# A nanobody against a Microbacteriaceae helix-turn-helix regulator

An arginine stood out on the target's C-terminal helix, offering a positive charge beside a hydrophobic patch of isoleucine, tryptophan and valine. The target was a helix-turn-helix transcriptional regulator from Microbacteriaceae, possibly just one domain of it, and the binder was a nanobody. All structures and binding outcomes here came from computer prediction, and none from an assay.

Target sequence: MSATEATAGTNTIRRSEDLPDWATRDEVAQYTGVAPQTLARWVTEKRGPRVTRFGGRAVRYARTDVLEWIDAQRKASA

Starting nanobody: DVQLQASGGGSVQAGGSLRLSCVASQNISRFINLGWYRQVPGSQRERVALILGFLTEYAGSVEGRFTISRDNAKNSIYLQMNNLKPEDSAVYYCRAGSDDDYWGQGTQVTVSS

Predicted structure:
């Protein structure tokens, strides 16, 4: 994580290294350019980046799952 | 369903510039894959430029000369083509997709020497 001492306040996700190890949906939306509601719908449709649920209802995206999904999209579009 | 309208092609002399536009009938934030492809008659369609979020990728033959961009507010994808060469002559197609692929009708670019 290349964040400064203000990591909790960093809202700009422009590069893969800016994604935290466990990204929120909004952080993934910022990185991918896909609207948060589309990412949410993809979860219901069993597509898009893999989600991980922590106890209760907390949902996060592992950084590695997002990057693997992006790579798959790149390869599929060749 | 989703329709893409490509425009901006035309004839230009080598060294010139063109800007292609592709307008989608729905929000492009619904798609992960946004791109431009080109095809010369008798050849397979080839990927020229791709946007995946903030990741952009270009064919080696156009690197440094072409720039893909998007404007979500206008539901549009652009290809700025600079320093055009005769070998860039082709029909250019825009693409938007996730699981489903949508293609524009194409716009002809002709570069004369």
């Amino acid at each position: 994580m290349s964040a400064t001492e203000a990591t909790a306040g960093t809202n700009t996700i422009r590069r893969s290294e800016d994604l935290p190890d466990w990204a929120t949906r909004d952080e993934v939306a910022q990185y991918t350019g896909v609207a948060p509601q589309t990412l949410a719908r993809w979860v219901t449709e069993k597509r898009g980046p893999r989600v991980t649920r922590f106890g209760g209802r907390a949902v996060r995206y592992a950084r590695t799952d997002v990057l693997e999904w992006i790579d798959a999209q790149r390869k599929a579009s060749a | 369903d989703v329709q893409l309208q490509a425009s901006g092609g035309g004839s230009v002399q080598a060294g010139g510039s063109l800007r292609l536009s592709c307008v989608a009938s729905q929000n492009i934030s619904r798609f992960i894959n946004l791109g431009w492809y080109r095809q010369v008659p008798g050849s397979q369609r080839e990927r020229v430029a791709l946007i995946l979020g903030f990741l952009t990728e270009y064919a080696g033959s156009v690197e440094g000369r072409f720039t893909i961009s998007r404007d979500n507010a206008k539901n549009s994808i652009y290809l700025q083509m600079n320093n055009l060469k005769p070998e860039d002559s082709a029909v250019y197609y825009c693409r938007a997709g996730s699981d489903d692929d949508y293609w524009g009708q194409g716009t002809q670019v002709t570069v004369s020497s």

Numbering runs sequentially along each chain and follows no antibody scheme. Every design was built on the best one so far, the incumbent, and compared with it. All changes were to the nanobody.

## The helix arginine and the hydrophobic patch

Changing glutamate 57 to glutamine in CDR2 made the modelled interaction much weaker. Glu57 had formed a salt bridge with the target's Arg74, and without it no reliable pose emerged. Glutamine has nearly the same shape but no charge, which suggests that the charge was what mattered.

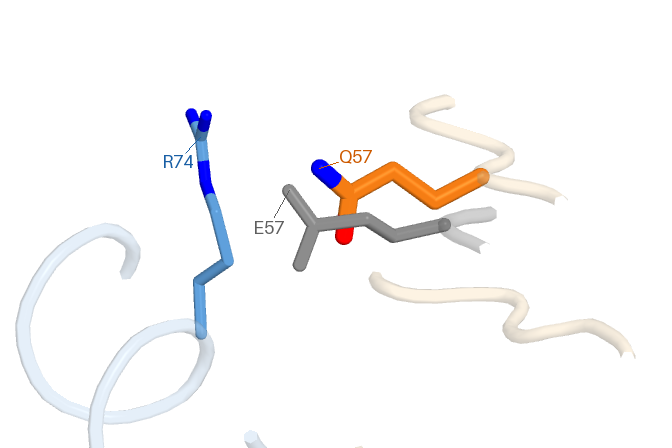
Glutamate 57 to glutamine beside target Arg74, with the old side chain in gray, the new one in orange and the target in blue. Here and below, any dashes link polar atoms that lie close in one sampled model; the discussion ignores those that don't recur across predictions.

Isoleucine 32 to leucine, in CDR1, underperformed in silico. Both side chains rested against the target's Thr32, Val34, Trp69, Ile70 and Gln73, but their surroundings shifted. The nanobody's Asn33 found new hydrogen bonds, while its Gly53 lost a backbone bond to target Thr32 and its Arg47 lost one to target Ser77. Moving the side chain's branch point may have altered how the nanobody sat.

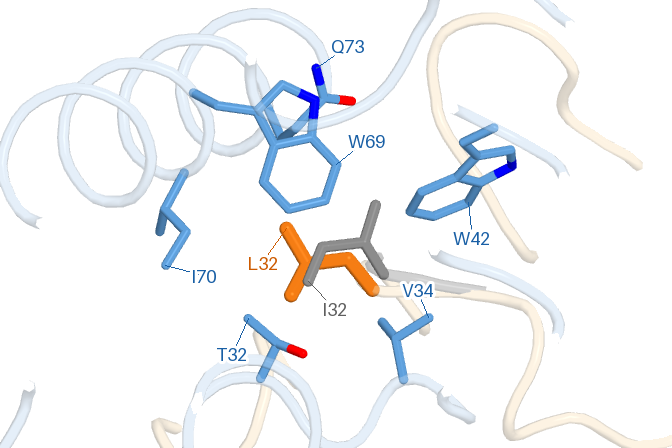
Isoleucine 32 to leucine among target Thr32, Val34, Trp69, Ile70 and Gln73.

Isoleucine 32 to tyrosine, together with leucine 52 to serine in CDR2, had a strongly negative predicted effect. Leu52 had covered the target's Ile70 and Arg74, and the new design could not be placed with confidence. Tyrosine may have crowded the patch, or serine may have left it exposed.

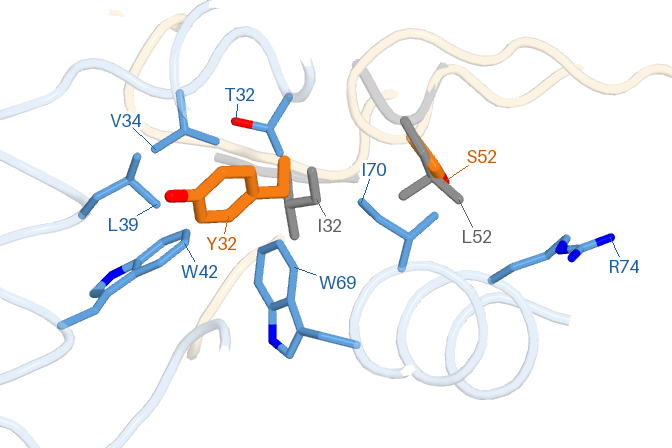
Isoleucine 32 to tyrosine and leucine 52 to serine, laid onto the earlier pose near target Val34, Trp69, Ile70 and Arg74.

With leucine 52 to tyrosine and serine 98 to arginine, the modelled interaction got far weaker. The old residues had touched target Ile70 and Arg74 from CDR2 and target Trp42 from CDR3, but the new pose was too uncertain to read. Both replacements added bulk, and one brought positive charge toward an arginine-rich surface, so either could have been responsible.

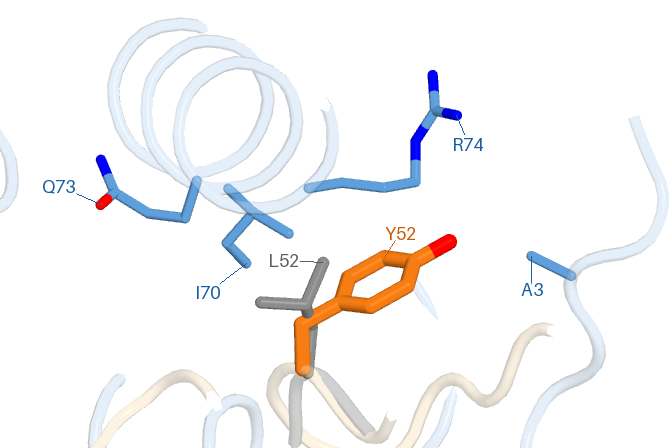
Leucine 52 to tyrosine near target Ile70, Gln73 and Arg74.

Serine 29 to phenylalanine plus glutamate 57 to tryptophan underperformed badly in silico. Ser29, in CDR1, had made a backbone hydrogen bond with the target's Ala35. No dependable pose remained, and the missing charge opposite target Arg74 could have explained that without any contribution from the phenylalanine.

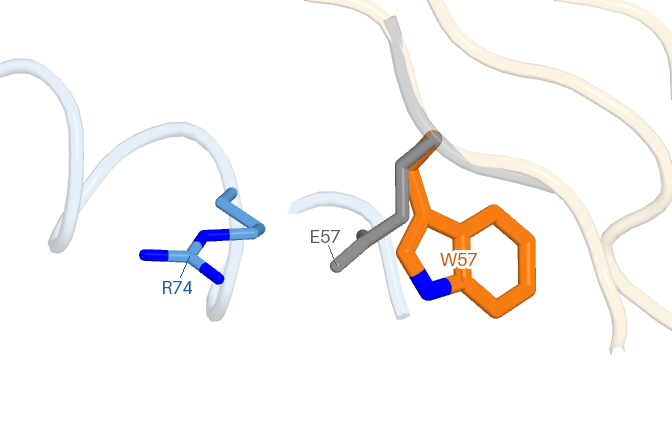
Glutamate 57 to tryptophan, laid onto the earlier pose beside target Arg74.

Serine 29 to threonine with leucine 52 to isoleucine made the modelled interaction stronger. Thr29 kept the backbone bond to target Ala35 and also packed against that residue, as its extra methyl group might allow. Ile52 reached target Gln73 as well as Ile70 and Arg74. A few contacts elsewhere lapsed, including that of the nanobody's Ile32 with target Ile70. Neither change could be credited alone, and both went into the new incumbent.

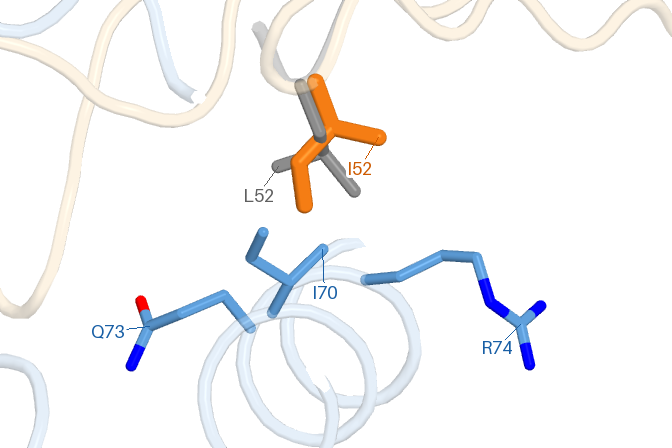
Leucine 52 to isoleucine against target Ile70, Gln73 and Arg74.

## The charged contacts of CDR3

For phenylalanine 31 to serine combined with aspartate 99 to glutamine, the predicted effect was negative. Position 31 only grazed the target's Val34, before and after. Asp99 had packed against the target's Arg47 and formed a salt bridge with it, whereas Gln99 merely brushed it. The nanobody's Asp100 took over the bridge, so that substitute may have been poorer, or Phe31 may have supported its own loop.

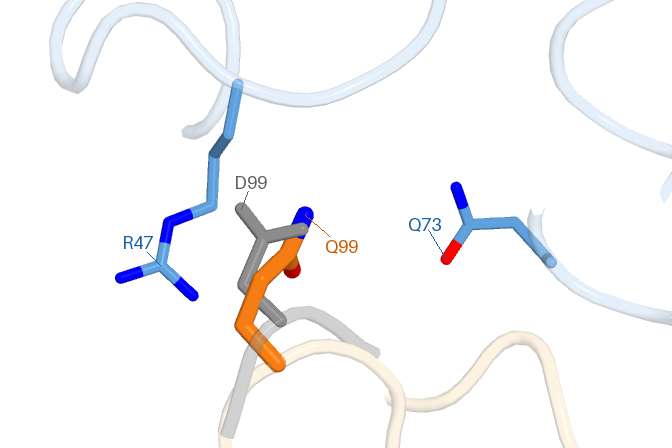
Aspartate 99 to glutamine near target Arg47 and Gln73.

Glutamate 57 to alanine and arginine 95 to serine together left the modelled interaction much weaker. Besides removing the partner of target Arg74, this shortened the CDR3 residue that had lain against target Ser77 and hydrogen-bonded to its backbone. The pose became unreliable. Since losing the charge at 57 had already been enough to cause that, the design said little about Arg95.

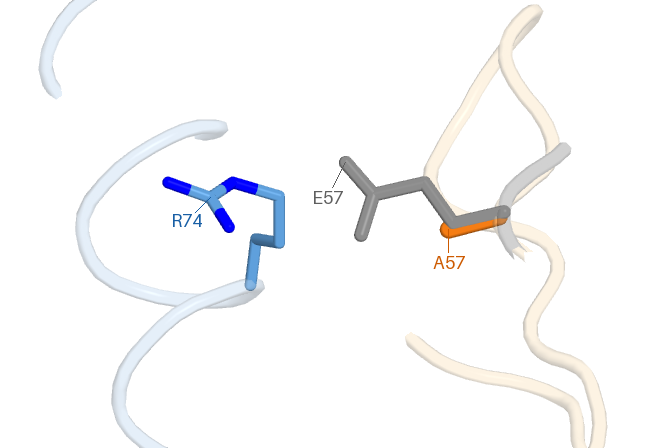
Glutamate 57 to alanine, laid onto the earlier pose beside target Arg74.

## The CDR2 turn

Glycine 53 to isoleucine, paired with glutamate 57 to tryptophan, underperformed by a wide margin in silico. Gly53 had lightly touched the target's Tyr31 and Thr32, where a branched side chain might not fit. However, the salt bridge partner was gone too, and with no trustworthy pose the causes could not be separated.

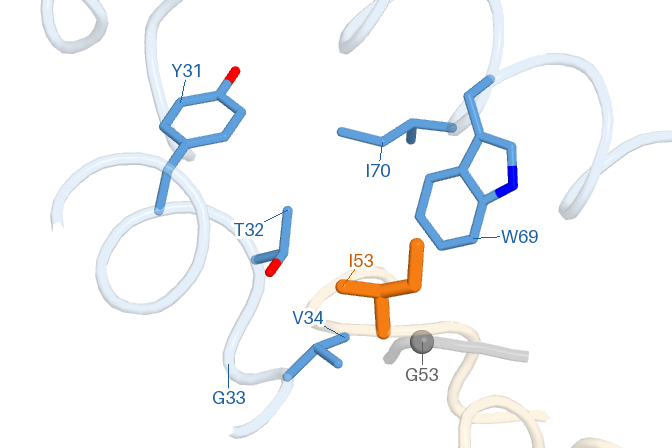
Glycine 53 to isoleucine near target Tyr31, Thr32 and Val34.

The predicted effect of isoleucine 52 to leucine with glycine 53 to leucine was strongly negative. The model no longer settled on a binding arrangement. Leu52 had been compatible with one in the starting design, so suspicion fell mainly on position 53. Glycine takes little room and permits backbone angles that other residues resist, and the turn may have needed either property.

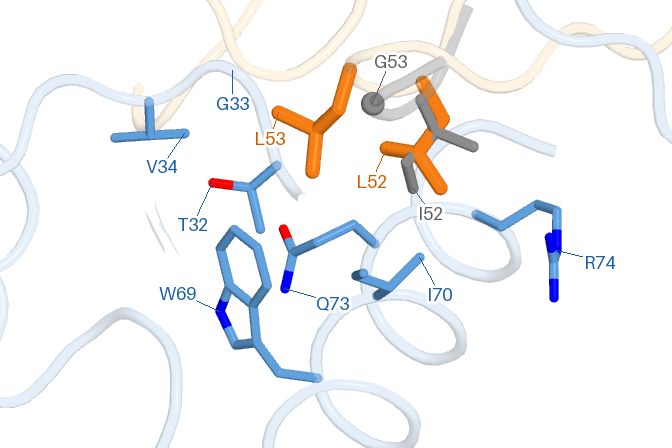
Isoleucine 52 to leucine and glycine 53 to leucine near target Thr32, Trp69, Ile70 and Arg74.

Phenylalanine 54 to glutamine outperformed the incumbent in silico. The ring had leaned on the target's Arg14, Gln30 and Tyr31. Glutamine still packed against Arg14 and Tyr31, and it added hydrogen bonds to the backbone of Gln30 and Tyr31, including one between the two main chains. Exposed backbone at the end of a helix probably suited an amide better than a nonpolar ring. Gln54 was carried forward.

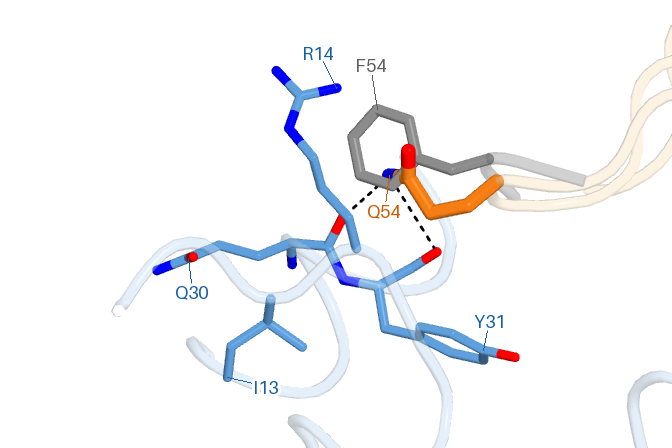
Phenylalanine 54 to glutamine beside target Arg14, Gln30 and Tyr31.

## Along the C-terminal helix

After isoleucine 52 to valine and arginine 95 to threonine, the modelled interaction was far weaker. Both changes shortened residues facing the target's helix, one at Ile70, Gln73 and Arg74 and the other at Ser77. No convincing pose was found. Lost reach was a plausible cause at either position.

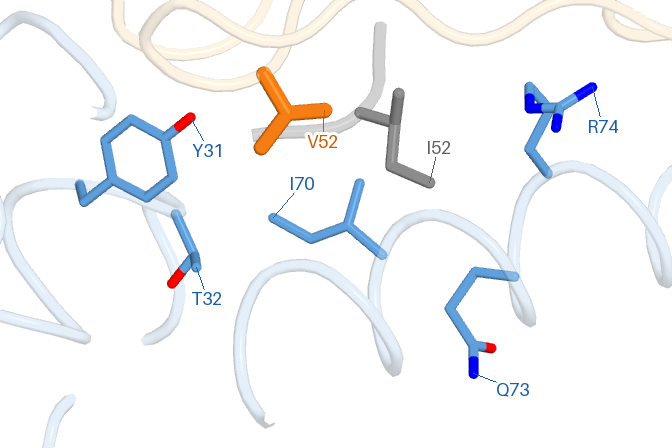
Isoleucine 52 to valine near target Ile70, Gln73 and Arg74.

Asparagine 33 to tyrosine along with leucine 55 to methionine had a positive predicted effect. In this incumbent Asn33, in CDR1, had only skimmed the helix, whereas Tyr33 lay against target Gln73 and Ser77. Position 55 went from no consistent contact to a faint one with target Ile70, and the nanobody's Asp99 gained a hydrogen bond to target Gln73. The ring filling spare room seemed the likelier explanation, though it was never tested alone. Both changes were kept.

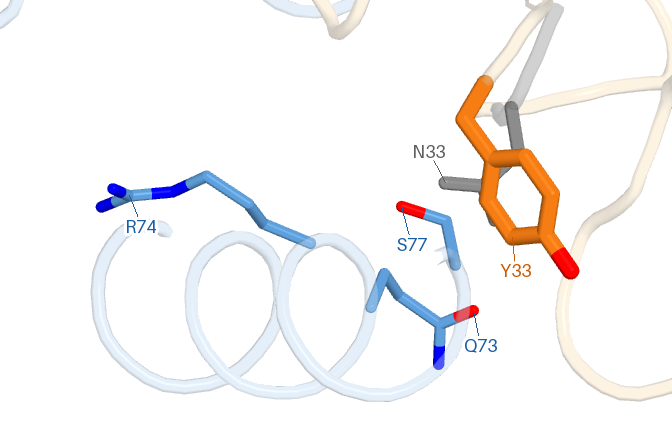
Asparagine 33 to tyrosine near target Gln73, Arg74 and Ser77.

Phenylalanine 31 to isoleucine with isoleucine 52 to tyrosine underperformed heavily in silico. Phe31 had hardly met target Val34, while Ile52 had sat against the helix. As with the earlier Tyr52 design, the pose was uncertain. That repetition hinted that the ring was too large there, although each attempt included a second change.

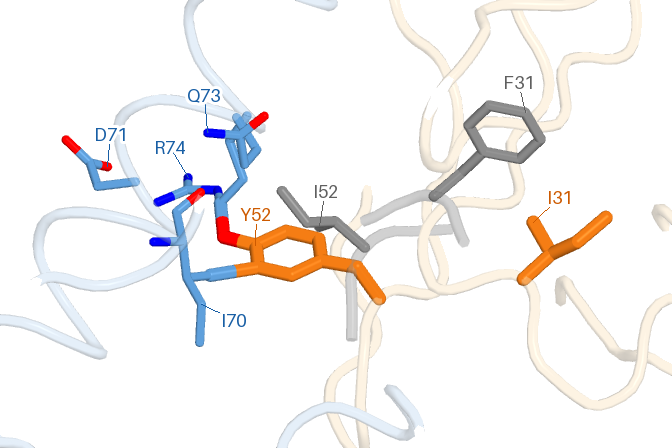
Isoleucine 52 to tyrosine and phenylalanine 31 to isoleucine, with target Ile70, Gln73 and Arg74 drawn.

## The CDR1 face

Arginine 30 to glutamine left the modelled interaction about the same. Arg30 had been near the like charge of the target's Arg41, and Gln30 instead made glancing contact with target Thr38 and Trp42. The nanobody's Thr29 also stopped packing against target Ala35, which may have offset any relief from repulsion. The incumbent kept its arginine.

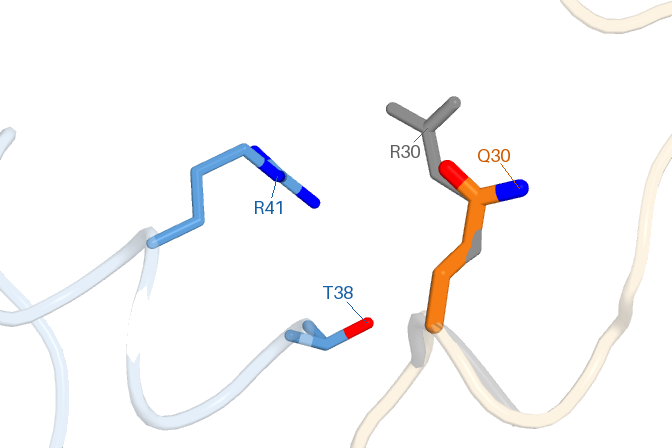
Arginine 30 to glutamine near target Thr38 and Arg41.

Isoleucine 32 to lysine made the modelled interaction much weaker. Ile32 had nestled among the target's Thr32, Val34, Trp69 and Gln73, and the lysine design gave no credible pose. Burying a charge in this largely nonpolar spot was probably too costly.

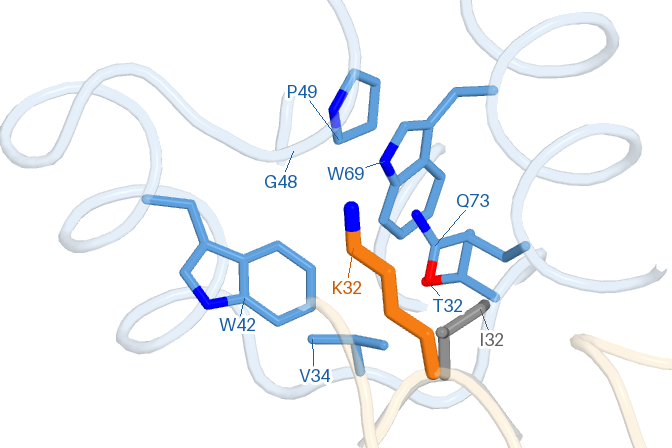
Isoleucine 32 to lysine, laid onto the earlier pose among target Thr32, Val34, Trp69 and Gln73.

## What the target wants from a binder

The best design overall carried Thr29, Tyr33, Ile52, Gln54 and Met55. It far outperformed the starting nanobody in silico, and its interface was predicted with confidence.

Final nanobody: DVQLQASGGGSVQAGGSLRLSCVASQNITRFIYLGWYRQVPGSQRERVALIIGQMTEYAGSVEGRFTISRDNAKNSIYLQMNNLKPEDSAVYYCRAGSDDDYWGQGTQVTVSS

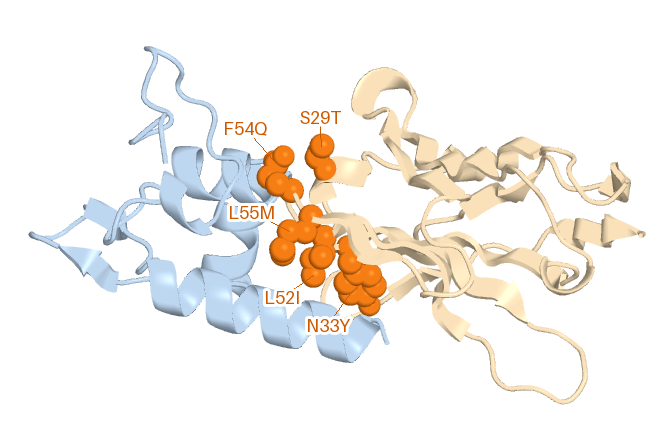
The final complex, with the target in pale blue, the nanobody in pale orange and the side chains that differ from the start as orange spheres.

The predictions favored a negative charge at nanobody position 57, facing target Arg74, and isoleucine at 32, against target Val34 and Trp69. Single changes supported both. Glutamine at 54, offering hydrogen bonds to the target backbone around Gln30, also had direct support.

Paired changes pointed, less firmly, to a medium-sized aliphatic residue at 52, glycine at 53, threonine at 29, tyrosine at 33 and aspartate at 99. The nanobody's Arg95 and its framework residues Tyr37 and Arg47 held the end of the target helix through hydrogen bonds around Ser77, though none was tested alone. Position 30 accepted either arginine or glutamine.

The predictions argued against neutralizing position 57 or putting a charge at 32, and even leucine there was a step down. More tentatively, they disfavored side chains at 53 and residues at 52 that were aromatic or smaller than isoleucine.